# Mutations in a nanobody directed at a Pseudomonadota transcriptional regulator

The starting nanobody (VHH) covered part of a helix and the neighbouring loops on its target, a transcriptional regulator from Pseudomonadota. This surface mixed nonpolar side chains with charged ones, notably arginines.

Target sequence: MSLKKALKAVGGPSQLAGRIGVTAQAVCQWKKVPAGRVLAVERVSGVSRSDLRPDLYPPEIDRTRTGGVAL

Starting nanobody: QVQLQESGGGLVQAGGSLRLSCAASGSSFIFDLMGWYRQAPGKLRELVAAIDTDGIAAYADSVKGRFTISRDNAKNTVYLQMNSLKAEDTAVYYCNAVHERDYIVPKYWGQGTQVTVSS

Modelled complex:
Amino acid sequence: MSLKKALKAVGGPSQLAGRIGVTAQAVCQWKKVPAGRVLAVERVSGVSRSDLRPDLYPPEIDRTRTGGVAL
Amino acid sequence: QVQLQESGGGLVQAGGSLRLSCAASGSSFIFDLMGWYRQAPGKLRELVAAIDTDGIAAYADSVKGRFTISRDNAKNTVYLQMNSLKAEDTAVYYCNAVHERDYIVPKYWGQGTQVTVSS
């Protein structure tokens, strides 16, 4: 899961929490990065916003072709 | 009922500037995320810029350094300052807002405002 990638990149829930200004307890309760935190987590972790929340930021692909439906 | 209304679009010469505004009405909450997308004829809608409640912004590479997104939470309004405009910026610009609760992620869209950059 992309949240686990972000946690690994920064060194765990406490490190992520400290960098983005939330509590470690809040980070530990997340199942996915909250919509309002995606950009902050991307900035500090390097995990793209499309990986963190593809429902909010669809992956960039060539959408000028009909074949893109199969992804 | 949440409604987003864009304004500030129009015709401008290359190198010029425009400032887009999008006001939200009918909400009692501050959106988690507000942003601007654009769509040119024959192309998919693409993210231009997004901003969270803390003012952290992201930009498409094609607009970095030329466009600035900002928001006024008290007015529930997001702005896009567009400088050094190019013909390639010609598109319909759509305001977008996201409010996330539990397992529901409502997304709200404006009706769009045309930006046309003449060379």

All structures and changes in binding described here were computed, and none was measured. Numbering runs sequentially along each chain rather than following an antibody scheme, and residues belong to the nanobody unless assigned to the target.

Initially, CDR1 rested on target Ala35 and Tyr57, while CDR2 covered target Leu39 and Ala40 and paired Asp54 with target Arg37. CDR3 reached target Ala35, Arg53, Asp55 and Leu56, and the framework met target Tyr57 and Arg63. Each variant was compared with the parent sequence, meaning the best design up to that point.

## Alanine 50 to leucine, alanine 57 to asparagine, tyrosine 103 to asparagine

In CDR2, Ala50 only grazed target Leu39 and Tyr57, and the Ala57 backbone hydrogen-bonded to target Arg43. Tyr103 in CDR3 had no persistent contact.

Predicted affinity increased, and all three mutations were carried forward. Leu50 packed against target Leu39 and Tyr57, Asn57 kept the backbone bond, and Asn103 brushed target Lys32. Nearby packing rearranged, with Leu33 gaining target Leu39 as Ala58 drew away. Better nonpolar filling by Leu50 is a plausible cause, although no mutation was isolated.

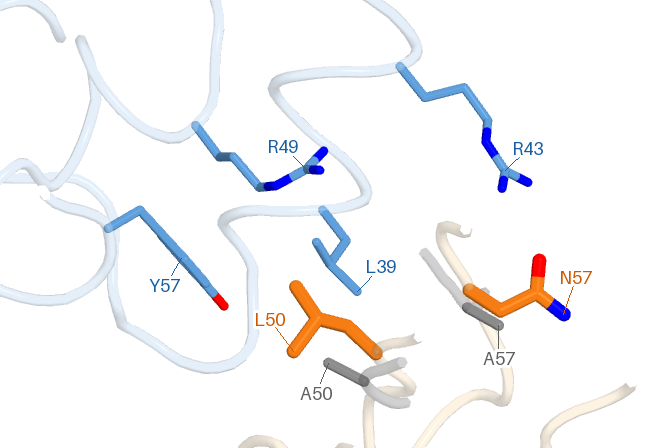
Alanine 50 to leucine and alanine 57 to asparagine near target Leu39, Arg43 and Tyr57, with old side chains gray, new ones orange and target residues blue. In every panel, a dashed line is a polar contact in that particular model; some don't hold up in repeat predictions, and the text doesn't count them.

## Lysine 107 to arginine

Lys107 in CDR3 lay against target Leu56 and hydrogen-bonded to its backbone. Arginine left predicted affinity essentially unchanged and was not adopted. It kept the bond without the packing, suggesting that either basic side chain could serve as donor.

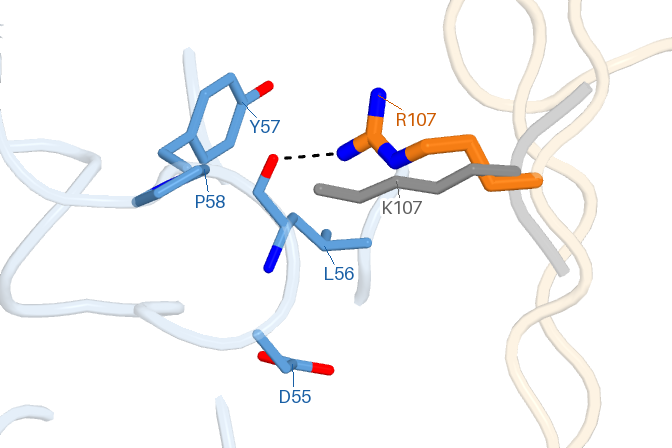
Lysine 107 to arginine beside target Asp55, Leu56 and Tyr57.

## Leucine 33 to tyrosine, asparagine 57 to histidine, lysine 107 to glutamine

Leu33 in CDR1 sat among target Ala35, Leu39 and Tyr57, while Asn57 and Lys107 bonded to target Arg43 and Leu56, respectively. Predicted affinity decreased sharply, and the complex could not be modelled reliably. Tyrosine may have crowded the nonpolar site, but the other mutations could also have contributed.

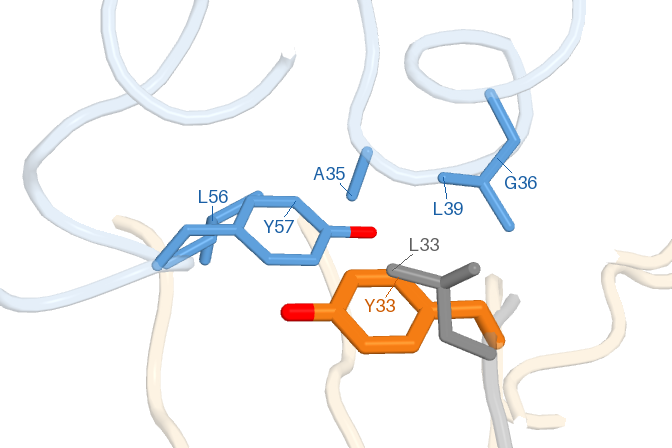
Leucine 33 to tyrosine among target Ala35, Gly36, Leu39 and Tyr57.

## Leucine 33 to tyrosine, lysine 107 to arginine

This variant again replaced Leu33 in its nonpolar site, together with Lys107 at target Leu56. A large decrease in predicted affinity followed, with no dependable binding geometry. Because Arg107 alone had been neutral, Tyr33 was the likely cause, perhaps through its bulk or its polar hydroxyl.

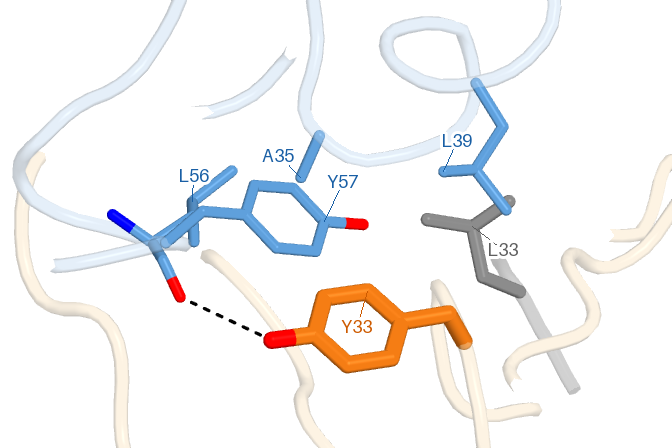
Leucine 33 to tyrosine near target Ala35, Leu39, Leu56 and Tyr57.

## Aspartate 32 to threonine, glutamate 100 to phenylalanine

Asp32 in CDR1 rested on target Ala35 and Gly36. Glu100 in CDR3 formed salt bridges with target Lys32 and Arg53 and bonded to the target Ala35 backbone, though it lay near the like-charged target Asp55.

Predicted affinity fell steeply, and the nanobody's placement became uncertain. Phenylalanine cannot reproduce those polar interactions, which may explain the loss, although its effect was not separated from that of Thr32.

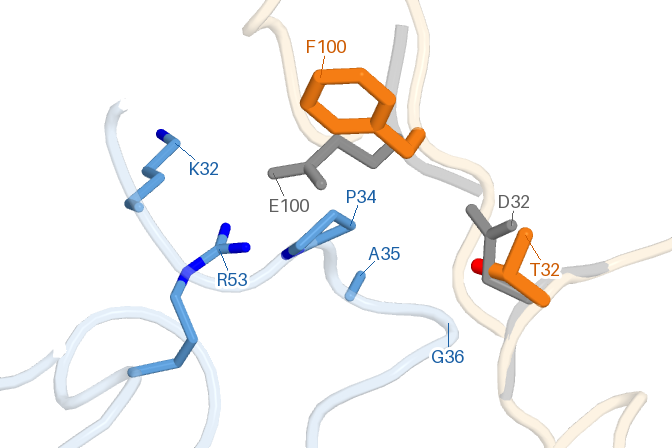
Aspartate 32 to threonine and glutamate 100 to phenylalanine, laid onto the parent pose near target Lys32, Ala35 and Arg53.

## Leucine 50 to tryptophan, isoleucine 51 to tryptophan

Leu50 contacted target Leu39 and Tyr57, whereas its neighbour Ile51 scarcely reached target Leu39. The pair of tryptophans greatly decreased predicted affinity and yielded no trustworthy complex. Two large rings probably exceeded the available space or distorted CDR2.

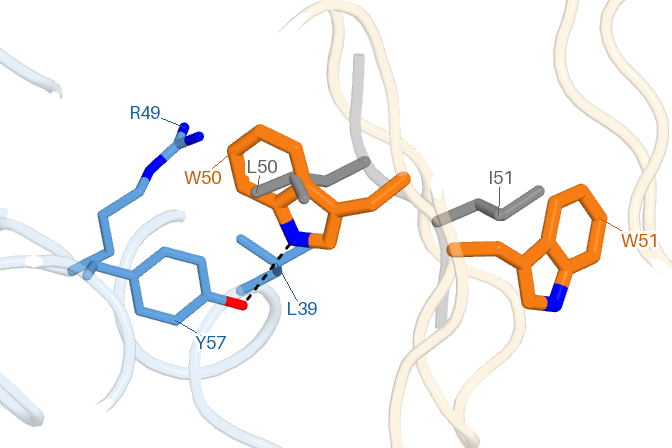
Leucine 50 and isoleucine 51 to tryptophan near target Leu39, Arg49 and Tyr57.

## Leucine 33 to valine, isoleucine 56 to lysine, glutamate 100 to isoleucine

Leu33 and the CDR2 residue Ile56 both touched target Leu39, and Glu100 paired with target Lys32 and Arg53. Predicted affinity was far lower, and new contacts could not be assigned. Removing an acid while adding a base may have been unfavourable on this arginine-rich surface, and valine may also have loosened the packing.

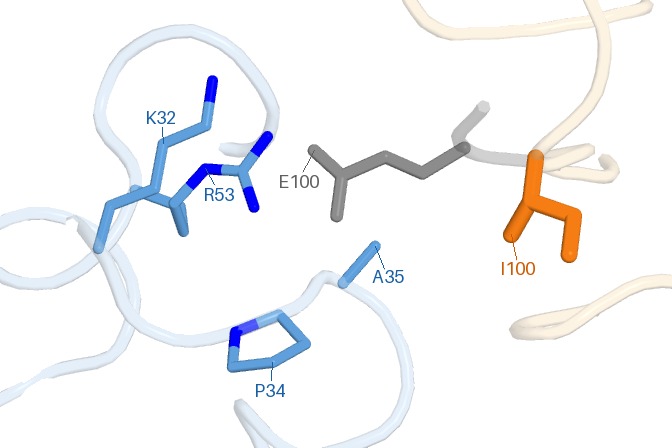
Glutamate 100 to isoleucine, laid onto the parent pose near target Lys32, Ala35 and Arg53.

## Isoleucine 56 to leucine, valine 105 to isoleucine

Ile56 lay on target Leu39, and Val105 in CDR3 on target Leu56. These mutations decreased predicted affinity. The nanobody shifted, with Leu56 meeting target Ala40 and Arg43 instead of Leu39, while Ile105 kept its partner. Side-chain shape thus appeared to matter even when nonpolar character was conserved.

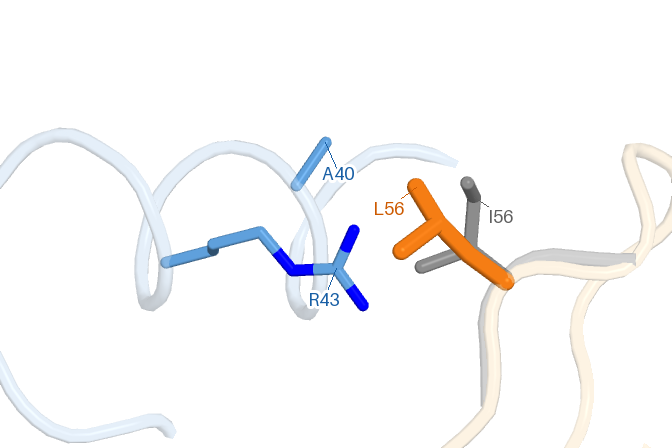
Isoleucine 56 to leucine near target Ala40 and Arg43, with the old binder laid onto the new pose.

## Alanine 58 to leucine

Ala58 in CDR2 made only glancing contact with target Leu39 and Arg49. Predicted affinity stayed about level, so the parent sequence was retained. In a shifted pose, Leu58 reached target Arg49, but Leu33 and Leu50 left target Leu39 and Asn57 lost its bond to target Arg43. Gains and losses may have cancelled.

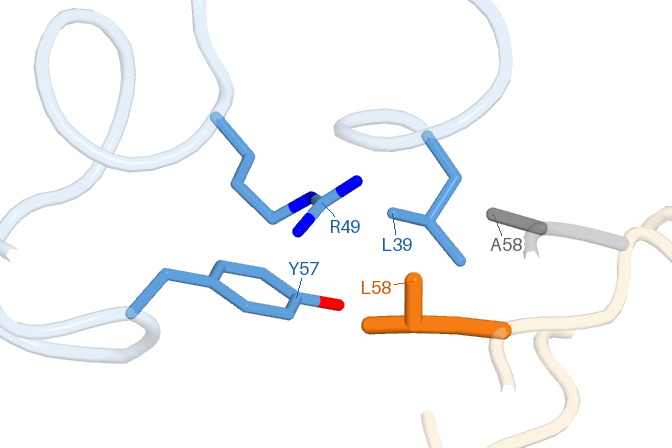
Alanine 58 to leucine beside target Leu39, Arg49 and Tyr57.

## Proline 106 to tyrosine, lysine 107 to arginine

Pro106 in CDR3 had no stable partner, while Lys107 engaged target Leu56. Together the mutations increased predicted affinity, and the variant became the parent sequence.

The pose shifted, Arg107 kept the bond to the target Leu56 backbone, and Tyr106 made no lasting contact, so the contacts did not explain the gain. Since Arg107 alone had been neutral, replacing the rigid proline may have helped by letting CDR3 settle differently.

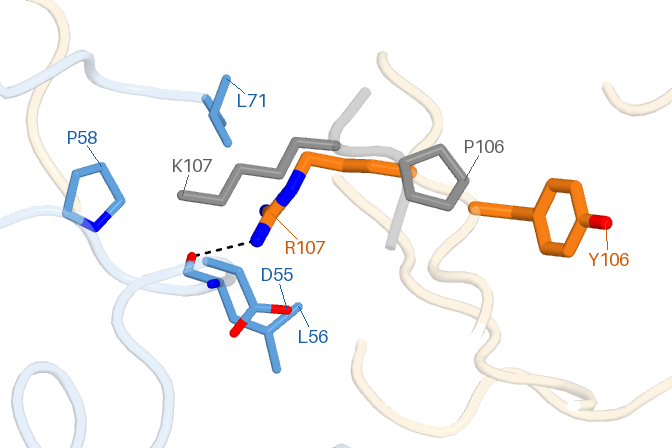
Proline 106 to tyrosine and lysine 107 to arginine near target Asp55, Leu56 and Pro58.

## Isoleucine 51 to glutamate, valine 105 to glutamine

Ile51 skimmed target Leu39, and Val105 leaned on target Leu56. The result was a decrease in predicted affinity. Gln105 hydrogen-bonded to target Asp55, but Glu51 found no steady partner. As the nanobody moved, Asp52 and Ala58 gained packing, while Leu33 and Leu50 lost target Leu39 and Asn57 lost its backbone bond. The new contacts apparently did not compensate.

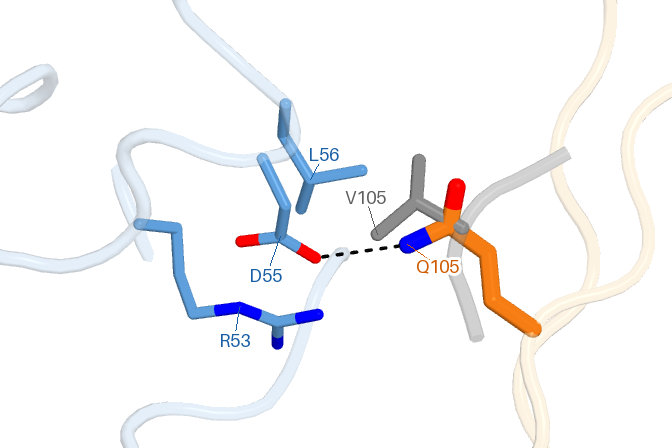
Valine 105 to glutamine beside target Arg53, Asp55 and Leu56.

## Alanine 58 to leucine, with Tyr106 and Arg107 present

Ala58 still lay at the fringe of target Leu39 and Arg49. Leucine produced a large increase in predicted affinity and was carried forward.

Leu58 now packed against both residues. The pose also shifted and engaged more of the framework: Tyr37 contacted target Ile61 and hydrogen-bonded to its backbone, and Lys43 met target Thr66. The same mutation had earlier been neutral, so its benefit appeared to depend on the CDR3 changes, which may have let leucine fit without displacing neighbouring contacts.

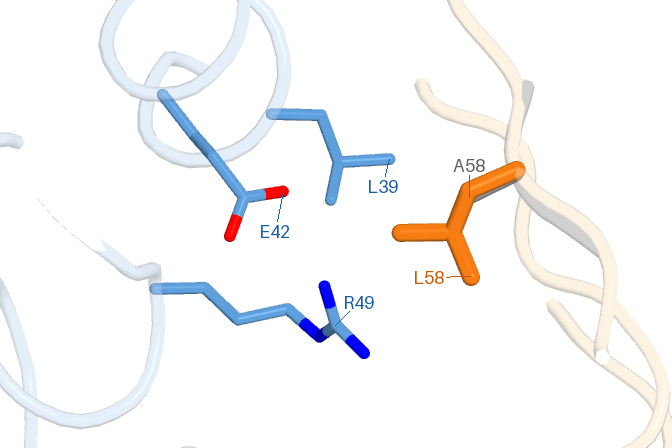
Alanine 58 to leucine near target Leu39, Glu42 and Arg49, with the old binder laid onto the new pose.

## Aspartate 52 to threonine, leucine 58 to glutamine

Asp52 in CDR2 lightly touched target Gly36, Leu39 and Ala40, and Leu58 spanned target Leu39 and Arg49. Predicted affinity dropped markedly, leaving no well-defined complex. A polar amide probably suited target Leu39 poorly, though Thr52 may have shared responsibility.

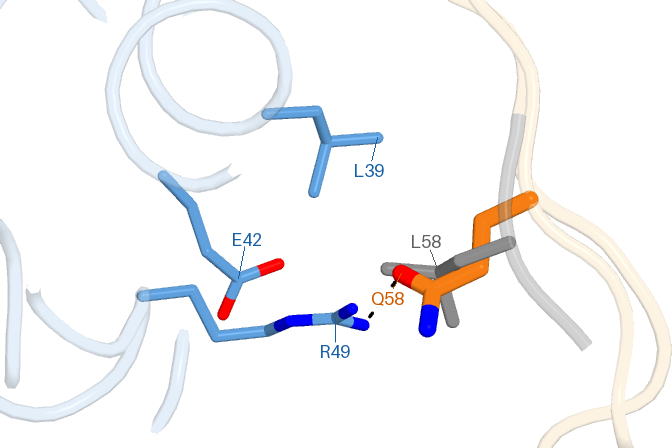
Leucine 58 to glutamine near target Leu39, Glu42 and Arg49.

## Leucine 50 to tryptophan, leucine 58 to tyrosine, valine 105 to leucine

Leu50 and Leu58 shared target Leu39 and also touched target Tyr57 and Arg49, respectively. Val105 contacted target Leu56.

This combination strongly decreased predicted affinity. Trp50 exchanged target Tyr57 for target Leu56, Tyr58 hydrogen-bonded to target Arg49 but left target Leu39, and Leu105 kept its partner. The framework contacts of Tyr37 and Lys43 disappeared, suggesting that the added bulk pushed the nanobody into a poorer orientation.

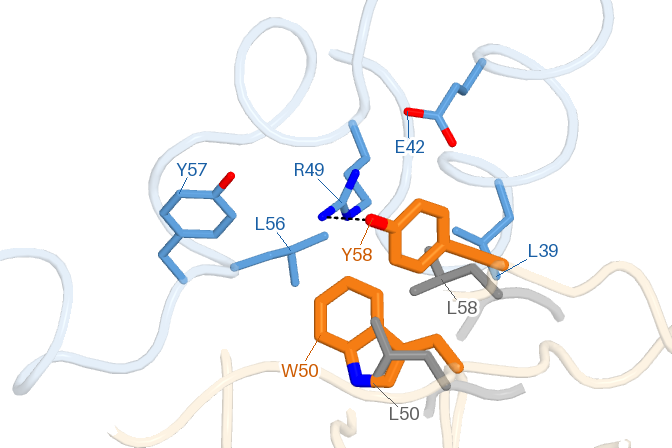
Leucine 50 to tryptophan and leucine 58 to tyrosine among target Leu39, Arg49, Leu56 and Tyr57.

## Isoleucine 56 to tyrosine, asparagine 57 to glutamate, glutamate 100 to tryptophan

Ile56 covered target Leu39 and Ala40, Asn57 bonded to target Arg43, and Glu100 engaged target Ala35 and Arg53. Predicted affinity decreased greatly, and no credible arrangement emerged. Loss of the carboxylate at position 100 was again a possible cause, confounded by the CDR2 mutations.

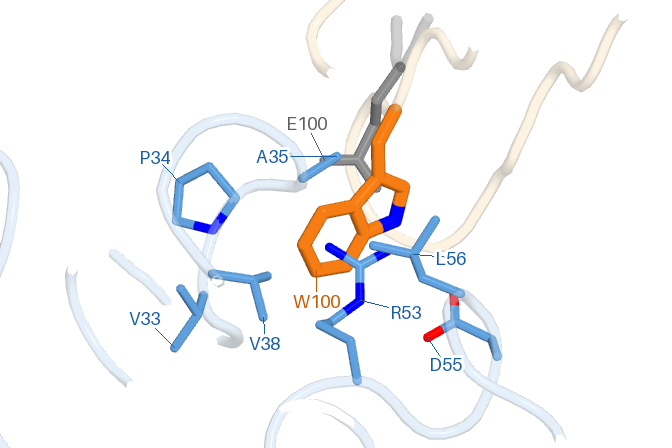
Glutamate 100 to tryptophan, laid onto the parent pose near target Ala35, Arg53 and Asp55.

## Arginine 107 to phenylalanine

Arg107 hydrogen-bonded to the target Leu56 backbone and lay against target Ile61. This single mutation caused a large decrease in predicted affinity. Phe107 packed against target Leu56 and Pro59, but the bond was gone, and Tyr37 and Lys43 disengaged as the pose changed. A hydrogen-bond donor here, which lysine also supplied, probably helped to orient the nanobody.

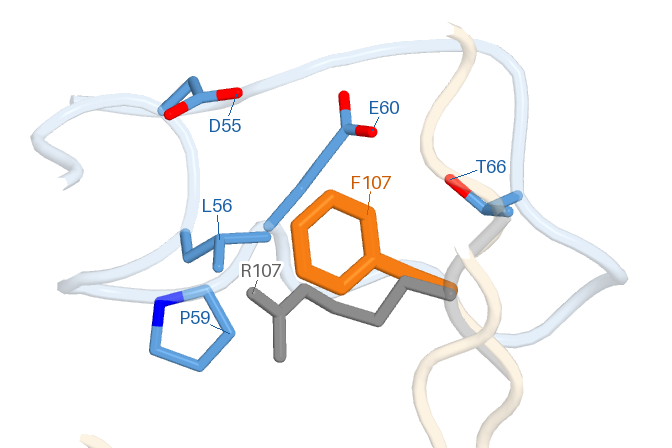
Arginine 107 to phenylalanine near target Leu56 and Pro59, with the old binder laid onto the new pose.

## Aspartate 32 to glutamine, leucine 50 to lysine, glutamate 100 to tyrosine

Asp32 touched target Ala35 and Gly36, Leu50 sat on target Leu39 and Tyr57, and Glu100 paired with target Arg53. Predicted affinity fell far below that of the parent sequence, and the binding mode was unresolved. Placing a charge on the nonpolar patch and removing the salt bridge could each have contributed.

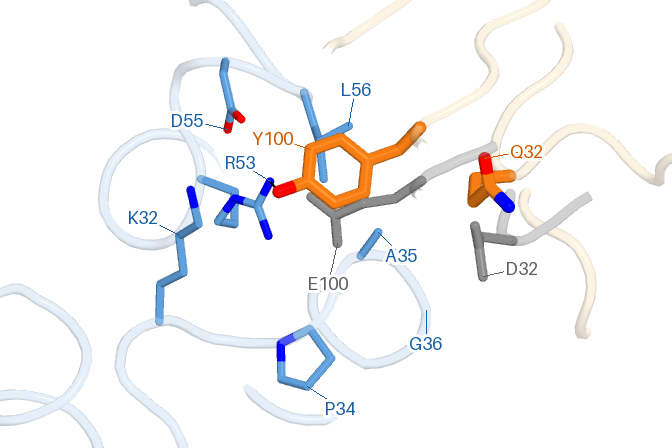
Aspartate 32 to glutamine and glutamate 100 to tyrosine, laid onto the parent pose near target Ala35, Gly36 and Arg53.

## Glutamate 100 to asparagine

Glu100 linked the target Ala35 backbone with target Arg53, close to target Asp55. Asparagine alone sharply decreased predicted affinity, and the nanobody could not be placed with confidence. Polarity was therefore insufficient. Glutamate's charge, reach or both probably outweighed any repulsion from target Asp55, consistent with every other variant that replaced it.

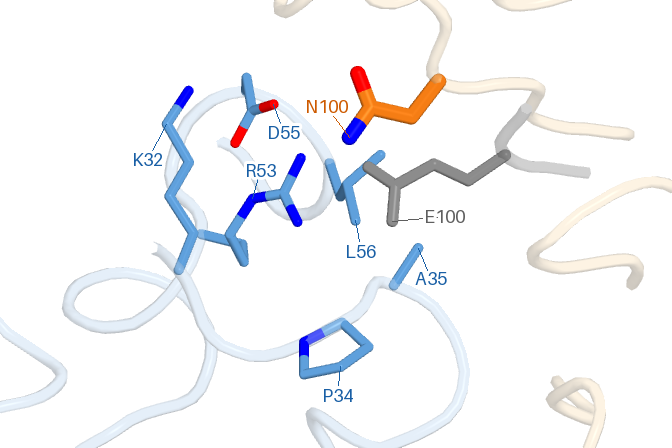
Glutamate 100 to asparagine near target Ala35, Arg53 and Asp55.

## The final design and the target's preferences

The best design combined Leu50, Asn57, Leu58, Asn103, Tyr106 and Arg107. Its predicted affinity was far above that of the start, and its interface was modelled with confidence.

Final nanobody: QVQLQESGGGLVQAGGSLRLSCAASGSSFIFDLMGWYRQAPGKLRELVALIDTDGINLYADSVKGRFTISRDNAKNTVYLQMNSLKAEDTAVYYCNAVHERDNIVYRYWGQGTQVTVSS

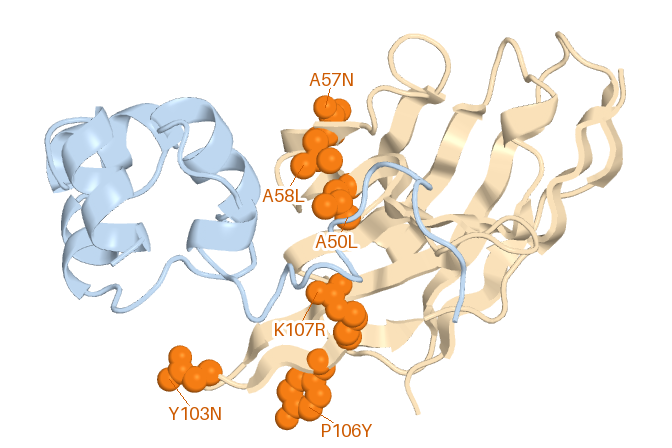
The final complex, with the target pale blue, the nanobody pale orange and side chains that differ from the start as orange spheres.

The predictions favoured medium-sized aliphatic side chains around target Leu39 and Tyr57, supplied by Leu33, Leu50, Ile56 and Leu58, along with Val105 against target Leu56. Leu58 helped only once Tyr106 and Arg107 were present.

Around this nonpolar centre, they favoured glutamate at position 100 for target Arg53 and Ala35, and a long hydrogen-bond donor at position 107 for the target Leu56 backbone. Asp54 paired with target Arg37, and framework residues including Tyr37, Leu44, Leu47 and Trp109 lined the target loop from Ile61 to Ala70, although none of these positions was varied.

The predictions argued most directly against shortening and neutralising Glu100, placing phenylalanine at position 107 or placing tyrosine at position 33. Evidence from combined mutations also discouraged large aromatic, polar or charged side chains at positions 50, 56 and 58.